# Refining a minibinder against a ribonuclease P protein

The target is the ribonuclease P protein component from a Chitinophagales bacterium.

Target sequence: MSTNPSSHHFTFKKQDRLCRKKLIDELFQKGSSFFIYPFKVQYLKKKLELQAPAQLLISVPAKIFSRAVDRNRIKRLIREAYRLNKPLLYESLKSTNQNLLIAFIYTSKNIEPFELVKSKIILIIKTLTEINAVVRKNNQ

Starting binder sequence: DEDEFYEKILKSPEFKEYVKKNIKKFKELFYKITGEPFDIKKLTPEILKKIFKNGDFPFPLPN

Predicted complex (target, then binder):
């Protein structure tokens, strides 16, 4: 059966990735941040013509994890948790006609258990969704 | 350095206001972690890390 268009809600494709240097620079220069262990989360609301309502950069610092296999393992855990839970955030962004640039920066010295990573990613998504809902009162 | 990160949070003026807004959660988590009633003077980088690890509330960063 060739019917899988709704499966795109849970994917993590090129349009979901923050890759453009100018946008990354703007995110870190103009964005805001919060901390939810083990993540520093940088975010910036910006009106863009994007296919996906948000773009995500995942950073696992090499100075903390020198082995690529460990960094890739951590990134895989984060991507999995994000792709399964991003629909809540995407629905909110579409309803407010907003786009979001996001970076998740891993700050722990340990490879945390997946259950912790998943629960914290869910909390991050709810926090970003709440931030998006509140901005109507500000001229931002 | 991870300890330096938590020390900066402890010293930030934003942190005291954050604790006031989340005082019930801080009292609960502090007691679960230490077995003692909450005392802001007894917060260390290690205790704060455990509070953040076990908590469900974001800390706004000034940076």
């Amino acid at each position: 059966m060739s019917t899988n268009p709704s499966s795109h809600h849970f994917t993590f494709k090129k349009q979901d990735r923050l890759c453009r240097k100018k946008l990354i620079d703007e995110l870190f220069q103009k964005g805001s941040s919060f901390f939810i262990y083990p993540f520093k989360v940088q975010y910036l609301k910006k009106k863009l013509e994007l296919q996906a309502p948000a773009q995500l950069l995942i950073s696992v610092p090499a100075k903390i994890f020198s082995r690529a296999v460990d960094r890739n393992r951590i990134k895989r855990l984060i991507r999995e948790a994000y792709r399964l839970n991003k629909p809540l955030l995407y629905e909110s962004l579409k309803s407010t006609n907003q786009n979001l640039l996001i970076a998740f920066i891993y700050t722990s010295k340990n490879i945390e258990p997946f259950e912790l990573v998943k629960s914290k990613i869910i909390l991050i998504i709810k926090t970003l969704t709440e931030i998006n809902a509140v901005v109507r009162k500000n001229n931002q | 350095d991870e300890d330096e990160f938590y020390e900066k949070i402890l010293k930030s003026p934003e942190f005291k206001e954050y604790v006031k807004k989340n005082i019930k959660k801080f009292k609960e988590l502090f007691y679960k972690i230490t077995g003692e009633p909450f005392d802001i003077k007894k917060l260390t980088p290690e205790i704060l890390k455990k509070i953040f690890k076990n908590g469900d509330f974001p800390f706004p960063l000034p940076n």

All structures and outcomes here come from computational prediction, not from laboratory measurement.

## 1. Glu7 to Met and Lys53 to Arg

Introduce Glu7 to Met and Lys53 to Arg into the starting binder, and the result is a predicted improvement in binding. Position 7, in helix 1, has no steady target contact before or after. In helix 3, Lys53 lies against target Tyr37, forms a salt bridge with target Glu112 and hydrogen-bonds through its backbone to target Lys120. Arginine keeps these interactions and also reaches target Leu116. Its longer side chain may explain the gain, although the two mutations are not tested separately. This variant becomes the current lead.

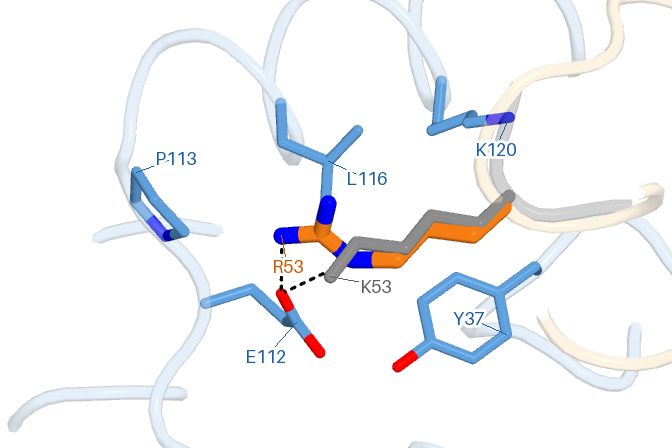
Lys53 to Arg, with the old side chain gray, the new one orange, and target Tyr37, Glu112, Pro113, Leu116 and Lys120 blue. In every panel, a dashed line is a polar contact in that particular model; the text goes by what most predictions agree on, which may be fewer bonds.

## 2. Leu61 to Glu

Given Leu61 to Glu, the variant is expected to fall far short of the current lead in binding. Leu61, in the binder's C-terminal loop, nestles against target Ser33, Phe34, Phe35 and Lys40 and shares a backbone hydrogen bond with that serine. Glutamate trades all of this for a salt bridge to target Lys40. An exposed charge pair is apparently poor compensation for nonpolar packing.

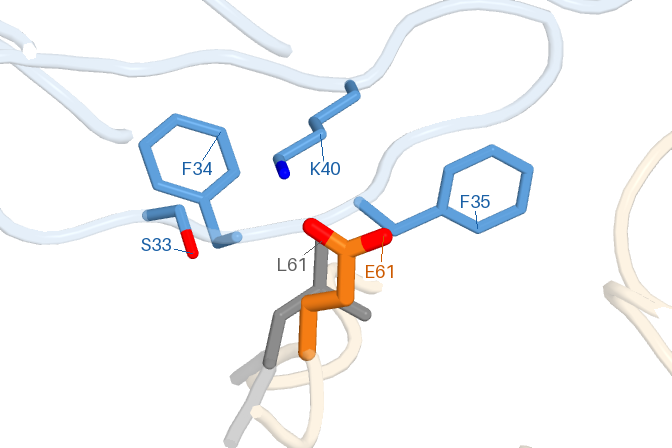
Leu61 to Glu beside target Ser33, Phe34, Phe35 and Lys40.

## 3. Tyr6 to Ile

Here Tyr6 to Ile sharply lowers predicted binding. Both side chains reach from helix 1 to target Phe35, so the contacts alone do not explain the loss. A flat aromatic ring may fit against that phenylalanine better than a shorter, branched side chain does.

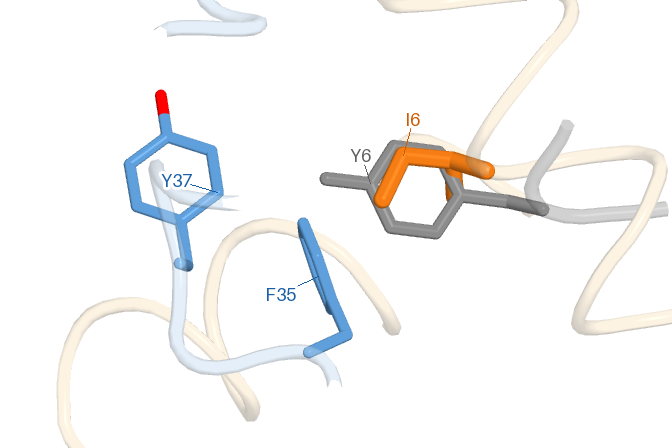
Tyr6 to Ile beside target Phe35 and Tyr37.

## 4. Phe59 to Ser and Leu61 to Phe

Versus the current lead, the variant with Phe59 to Ser and Leu61 to Phe is predicted to be a much weaker binder. In the lead, these loop residues make backbone hydrogen bonds to a target strand, Phe59 with target Phe35 and Leu61 with target Ser33. The variant cannot be placed reliably on the target, so its contacts are unknown. Either the ring removed at 59 or the bulk added at 61 could be responsible.

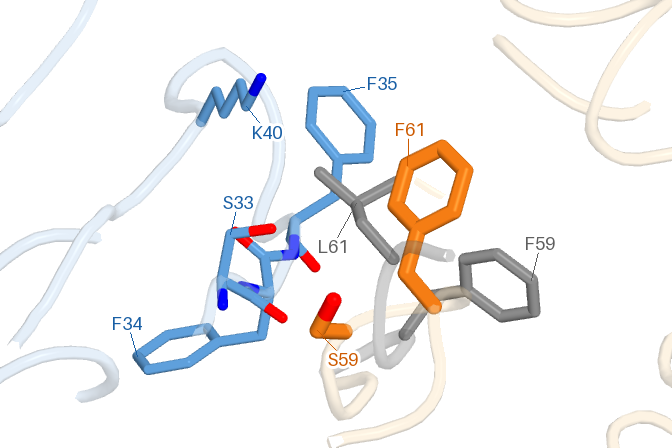
Phe59 to Ser and Leu61 to Phe, laid onto the earlier design's pose, with target Ser33, Phe34, Phe35 and Lys40.

## 5. Arg53 to Asn

In terms of predicted binding, Arg53 to Asn is a large step backward from the current lead. Arginine lies along target Tyr37 and Leu116 while pairing with target Glu112. The variant has no trustworthy modelled pose, but a short, neutral asparagine cannot form the salt bridge and probably lacks the reach for the same packing.

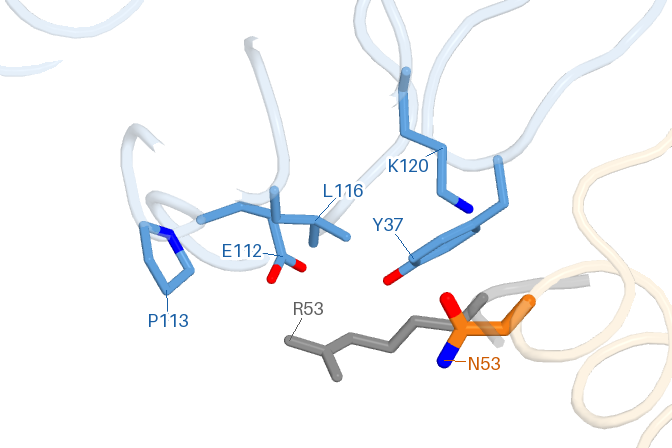
Arg53 to Asn with target Tyr37, Glu112, Pro113, Leu116 and Lys120.

## 6. Leu61 to Gln

Introduce Leu61 to Gln and what follows is a steep decline in computed binding. Glutamine preserves the backbone hydrogen bond with target Ser33 but loses leucine's packing against target Ser33, Phe34, Phe35 and Lys40. Since glutamine is neutral, the earlier loss with glutamate probably reflects more than charge: this patch seems to favor a nonpolar side chain.

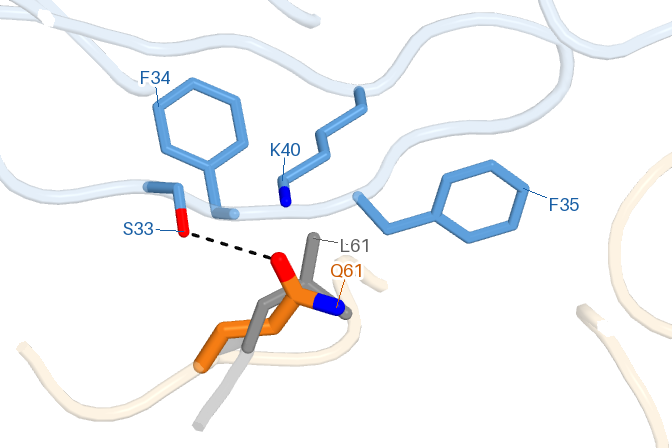
Leu61 to Gln beside target Ser33, Phe34, Phe35 and Lys40.

## 7. Glu2 to Gln and Leu61 to Ile

Given Glu2 to Gln and Leu61 to Ile, the variant is expected to fall short of the current lead in binding. Glu2, in helix 1, rests against target Lys109, whereas glutamine finds no steady partner. Isoleucine keeps the backbone bond to target Ser33, but its packing narrows to target Phe34 and Phe35.

The binder also shifts. Its Asp56 gains contacts with target Ile36, Tyr37 and Lys120, while its Phe5 and Tyr6 leave target Phe35 and its Lys49 leaves target Tyr37. The loss cannot be assigned to either mutation alone.

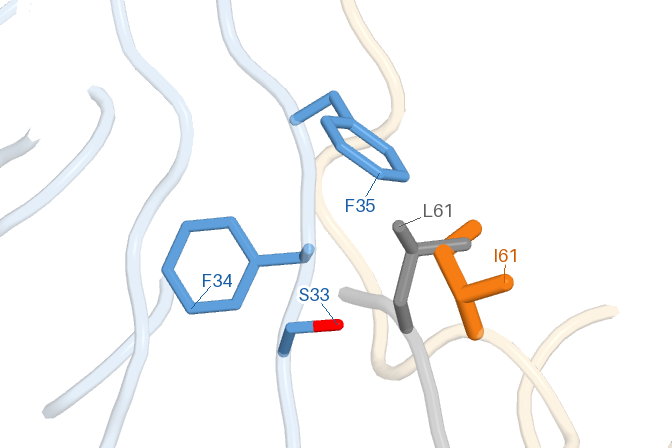
Leu61 to Ile, with the old binder laid onto the new pose, beside target Ser33, Phe34 and Phe35.

## 8. Ser12 to Met

Here Ser12 to Met raises predicted binding. Neither residue at this loop position touches the target consistently, so the contacts offer no explanation, though an effect on the binder's own fold is possible. Met12 joins Met7 and Arg53 in the current lead.

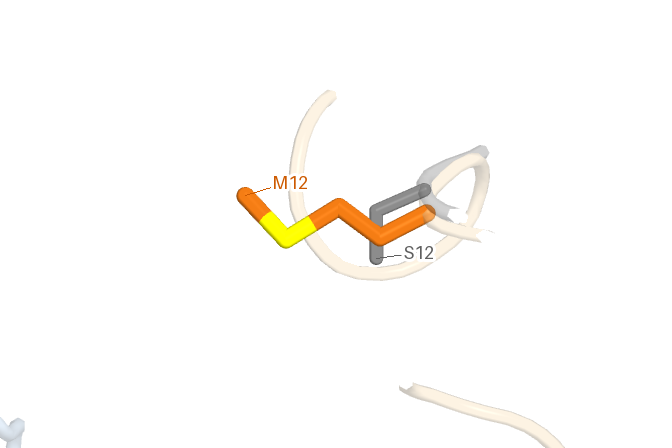
Ser12 to Met, with no target residue close enough to draw.

## 9. Phe59 to Tyr

Versus the current lead, the Phe59 to Tyr variant is predicted to be about as good a binder. Both residues hydrogen-bond to target Phe35, backbone to backbone. That bond does not involve the side chain, which may be why an added hydroxyl is tolerated. The lead keeps Phe59.

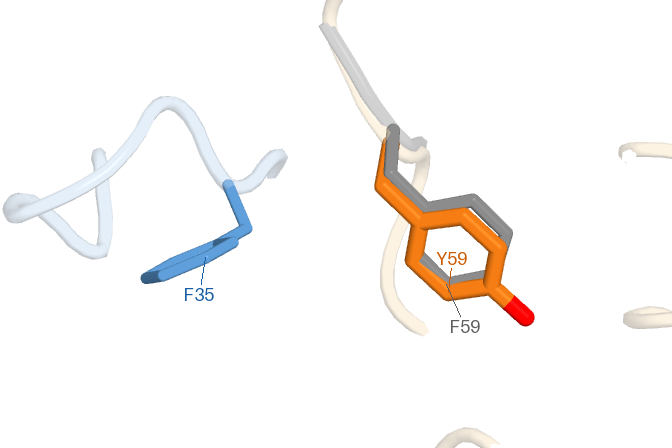
Phe59 to Tyr beside target Phe35.

## 10. Tyr6 to Leu

In terms of modelled binding, Tyr6 to Leu is a major setback relative to the current lead. Leucine loses tyrosine's contact with target Phe35, and the pose shifts. Binder Phe5 and Phe52 also part from that ring, and binder Lys49 from target Tyr37, while binder Asp56 picks up target Ile36, Tyr37 and Lys120. Together with the isoleucine variant, this suggests that position 6 needs something tyrosine offers beyond hydrophobicity, plausibly its ring.

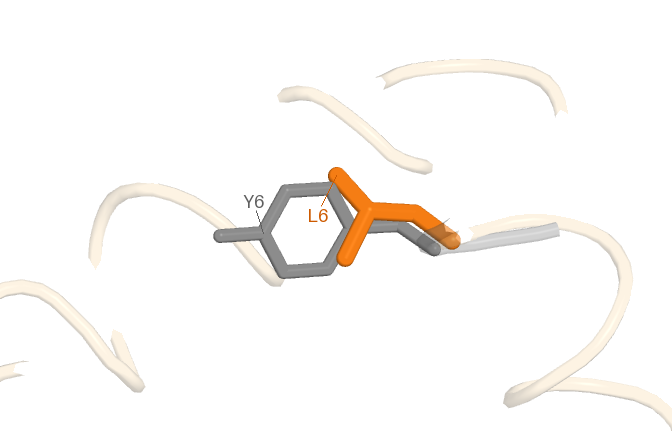
Tyr6 to Leu, with the old binder laid onto the new pose and no target residue close enough to draw.

## 11. Leu61 to His

Introduce Leu61 to His and the prediction is a large drop in binding. Histidine still touches target Ser33, Phe34, Phe35 and Lys40, but the backbone bond to the serine disappears, and binder Pro58 loses touch with target Thr127. The polar ring appears to occupy leucine's site without seating the loop in the same way.

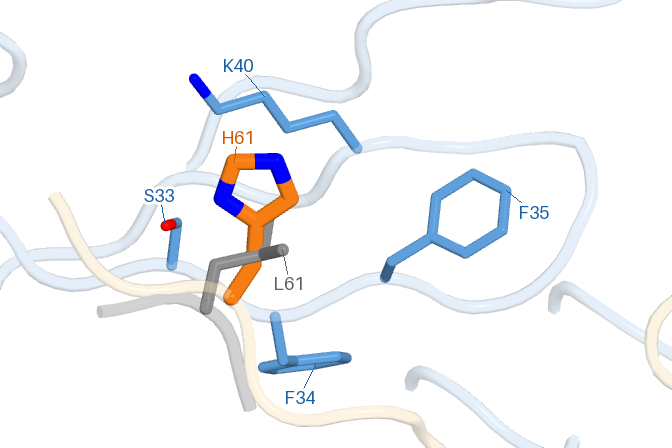
Leu61 to His beside target Ser33, Phe34, Phe35 and Lys40.

## 12. Met7 to Gln

Given Met7 to Gln, the variant is expected to roughly equal the current lead in binding. Neither side chain makes a lasting target contact. Methionine itself thus seems unimportant to the first variant's gain, although removing the charge of Glu7 may still have contributed. The lead keeps Met7.

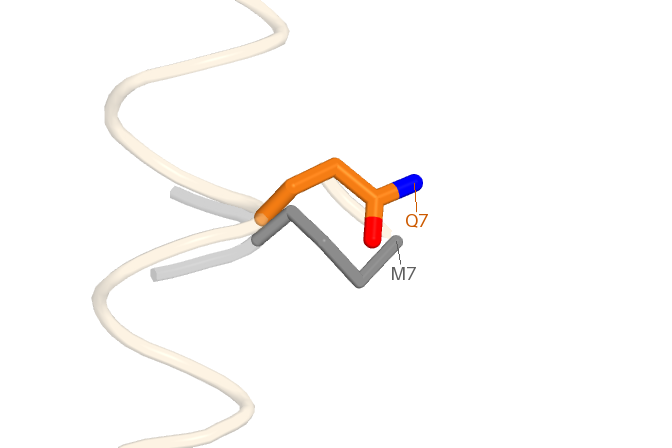
Met7 to Gln, with no target residue close enough to draw.

## 13. Phe5 to Tyr and Pro58 to Phe

Here Phe5 to Tyr and Pro58 to Phe together greatly lower predicted binding. In helix 1, position 5 keeps target Phe35 and adds target Phe34. In the loop, Pro58 touches target Ile36 and Thr127, whereas phenylalanine meets target Phe34, Thr127 and Ile131.

The pose shifts, bringing binder Glu2 onto target Phe35 and letting binder Asn63 hydrogen-bond to target Phe28 and Gly31. Meanwhile, binder Tyr6 and Phe52 lose target Phe35, and binder Lys49 loses target Tyr37. Whichever mutation drives the shift, the new contacts seem worth less than those displaced.

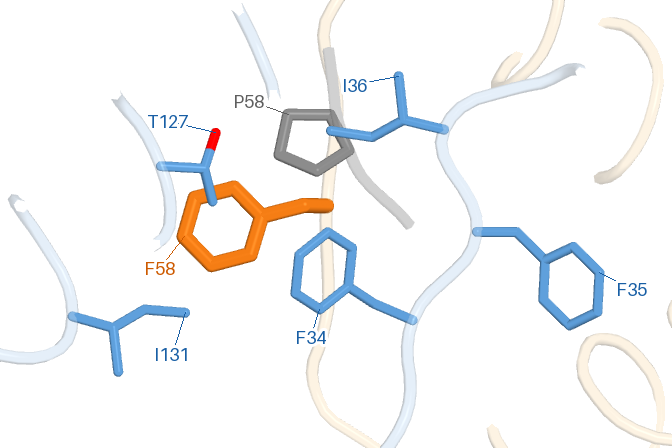
Pro58 to Phe with target Phe34, Phe35, Ile36, Thr127 and Ile131.

## 14. Phe5 to Gly

In terms of predicted binding, Phe5 to Gly is neither a clear gain nor a clear loss. Removing the side chain removes its contact with target Phe35, so that contact appears dispensable. A residue can sit at an interface while contributing little to it. The current lead retains Phe5.

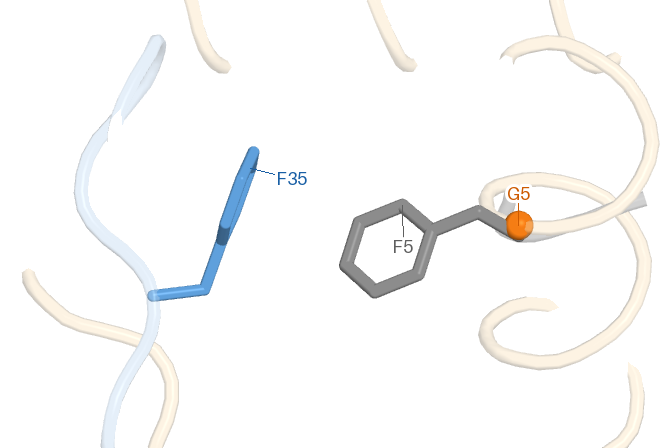
Phe5 to Gly beside target Phe35.

## 15. Phe52 to Leu

Introduce Phe52 to Leu and computed binding falls steeply. At this helix 3 position, both residues touch target Phe35 and hydrogen-bond through the backbone to target Lys120. The unchanged contacts leave the loss unexplained, but as at position 6, an aromatic ring may fit better than an aliphatic group.

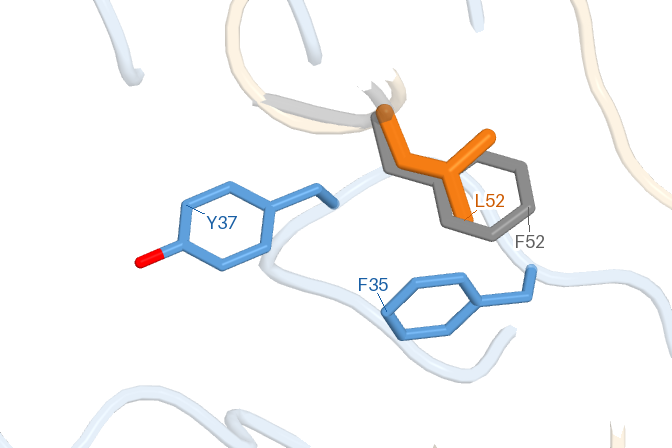
Phe52 to Leu beside target Phe35 and Tyr37.

## 16. Phe5 to Leu

Given Phe5 to Leu, the variant is expected to bind far less well than the current lead. The contact with target Phe35 disappears, and the binder adopts a different pose. Glycine loses the same contact harmlessly, so the missing ring is unlikely to be the cause. Leucine may instead favor another arrangement of the binder on the target.

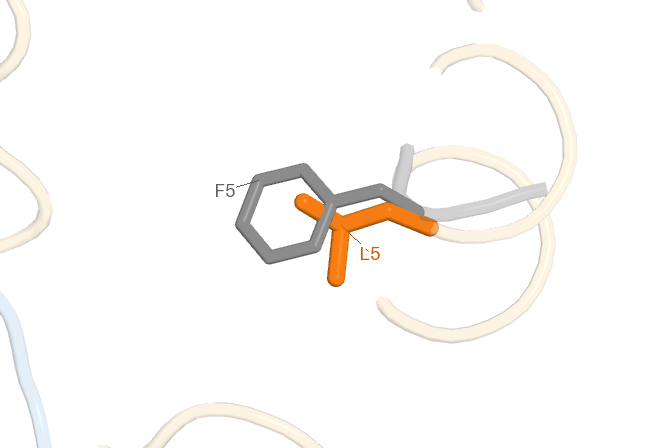
Phe5 to Leu, with the old binder laid onto the new pose and no target residue close enough to draw.

## 17. Pro58 to Val

Here Pro58 to Val raises modelled binding. Proline contacts target Ile36 and Thr127; valine keeps the isoleucine, gives up the threonine and gains target Phe34 and Leu123. A compact, branched side chain seems to suit this hydrophobic patch between the target's strand and helix. Val58 is carried into the current lead.

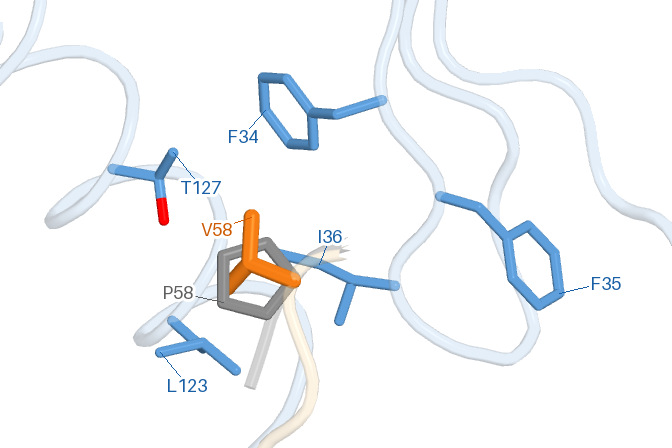
Pro58 to Val with target Phe34, Phe35, Ile36, Leu123 and Thr127.

## 18. Glu2 to Asp and Phe57 to Tyr

Versus the current lead, the variant with Glu2 to Asp and Phe57 to Tyr is predicted to be the weaker binder. Aspartate preserves the contact with target Lys109, and either ring at loop position 57 only grazes target Phe35, Ile36 and Leu123. The contacts neither explain the decline nor show which mutation causes it, and neither is kept.

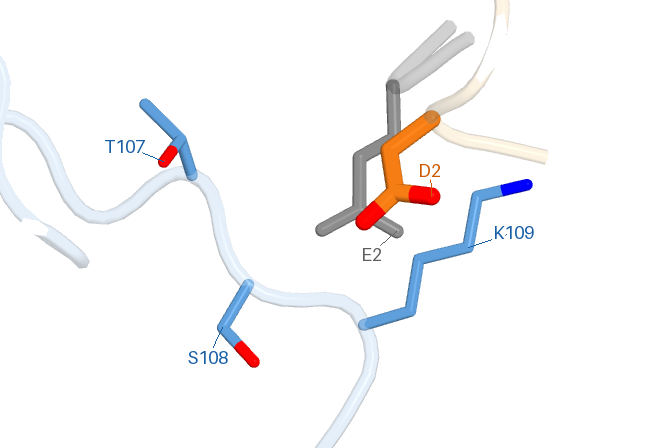
Glu2 to Asp beside target Thr107, Ser108 and Lys109.

## The final design

The best design overall is variant 17, which carries Glu7 to Met, Ser12 to Met, Lys53 to Arg and Pro58 to Val. It is predicted to bind far better than the starting design, and its interface is modelled with confidence.

Final binder sequence: DEDEFYMKILKMPEFKEYVKKNIKKFKELFYKITGEPFDIKKLTPEILKKIFRNGDFVFPLPN

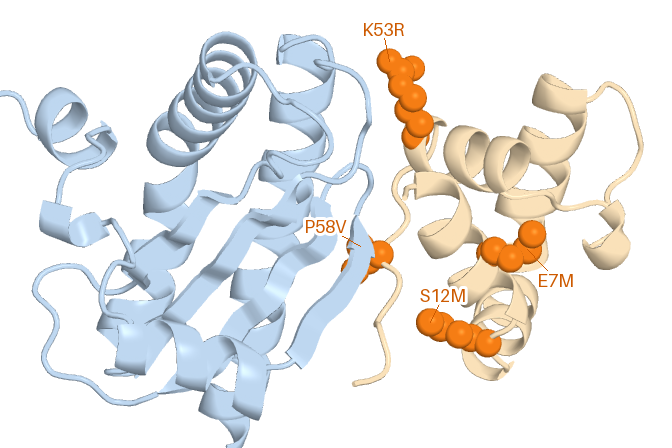
The final complex, with the target pale blue, the binder pale orange and side chains that differ from the start as orange spheres.

## What this target wants from a binder

The predictions favor a binder that surrounds target Phe35 and pairs with the backbone of its strand. Aromatic residues are preferred at binder positions 6 and 52, and leucine at 61. Positions 59 and 61 supply the backbone hydrogen bonds, with phenylalanine and tyrosine serving about equally at 59.

Nearby, the predictions favor a compact hydrophobic residue such as valine at 58, against target Phe34, Ile36 and Leu123. At 53 they favor a long, positive side chain such as arginine, which can lie along target Tyr37 and Leu116 and pair with target Glu112. Methionine at 12 also helps, for reasons the contacts do not reveal.

The changes to avoid, on these predictions, are polar or charged residues at 61, aliphatic replacements at 6 or 52, a short neutral residue at 53, and leucine at 5, even though glycine is tolerated there. Every variant that shifts the pose and pulls binder rings off target Phe35 is predicted to bind less well, whatever contacts it gains elsewhere.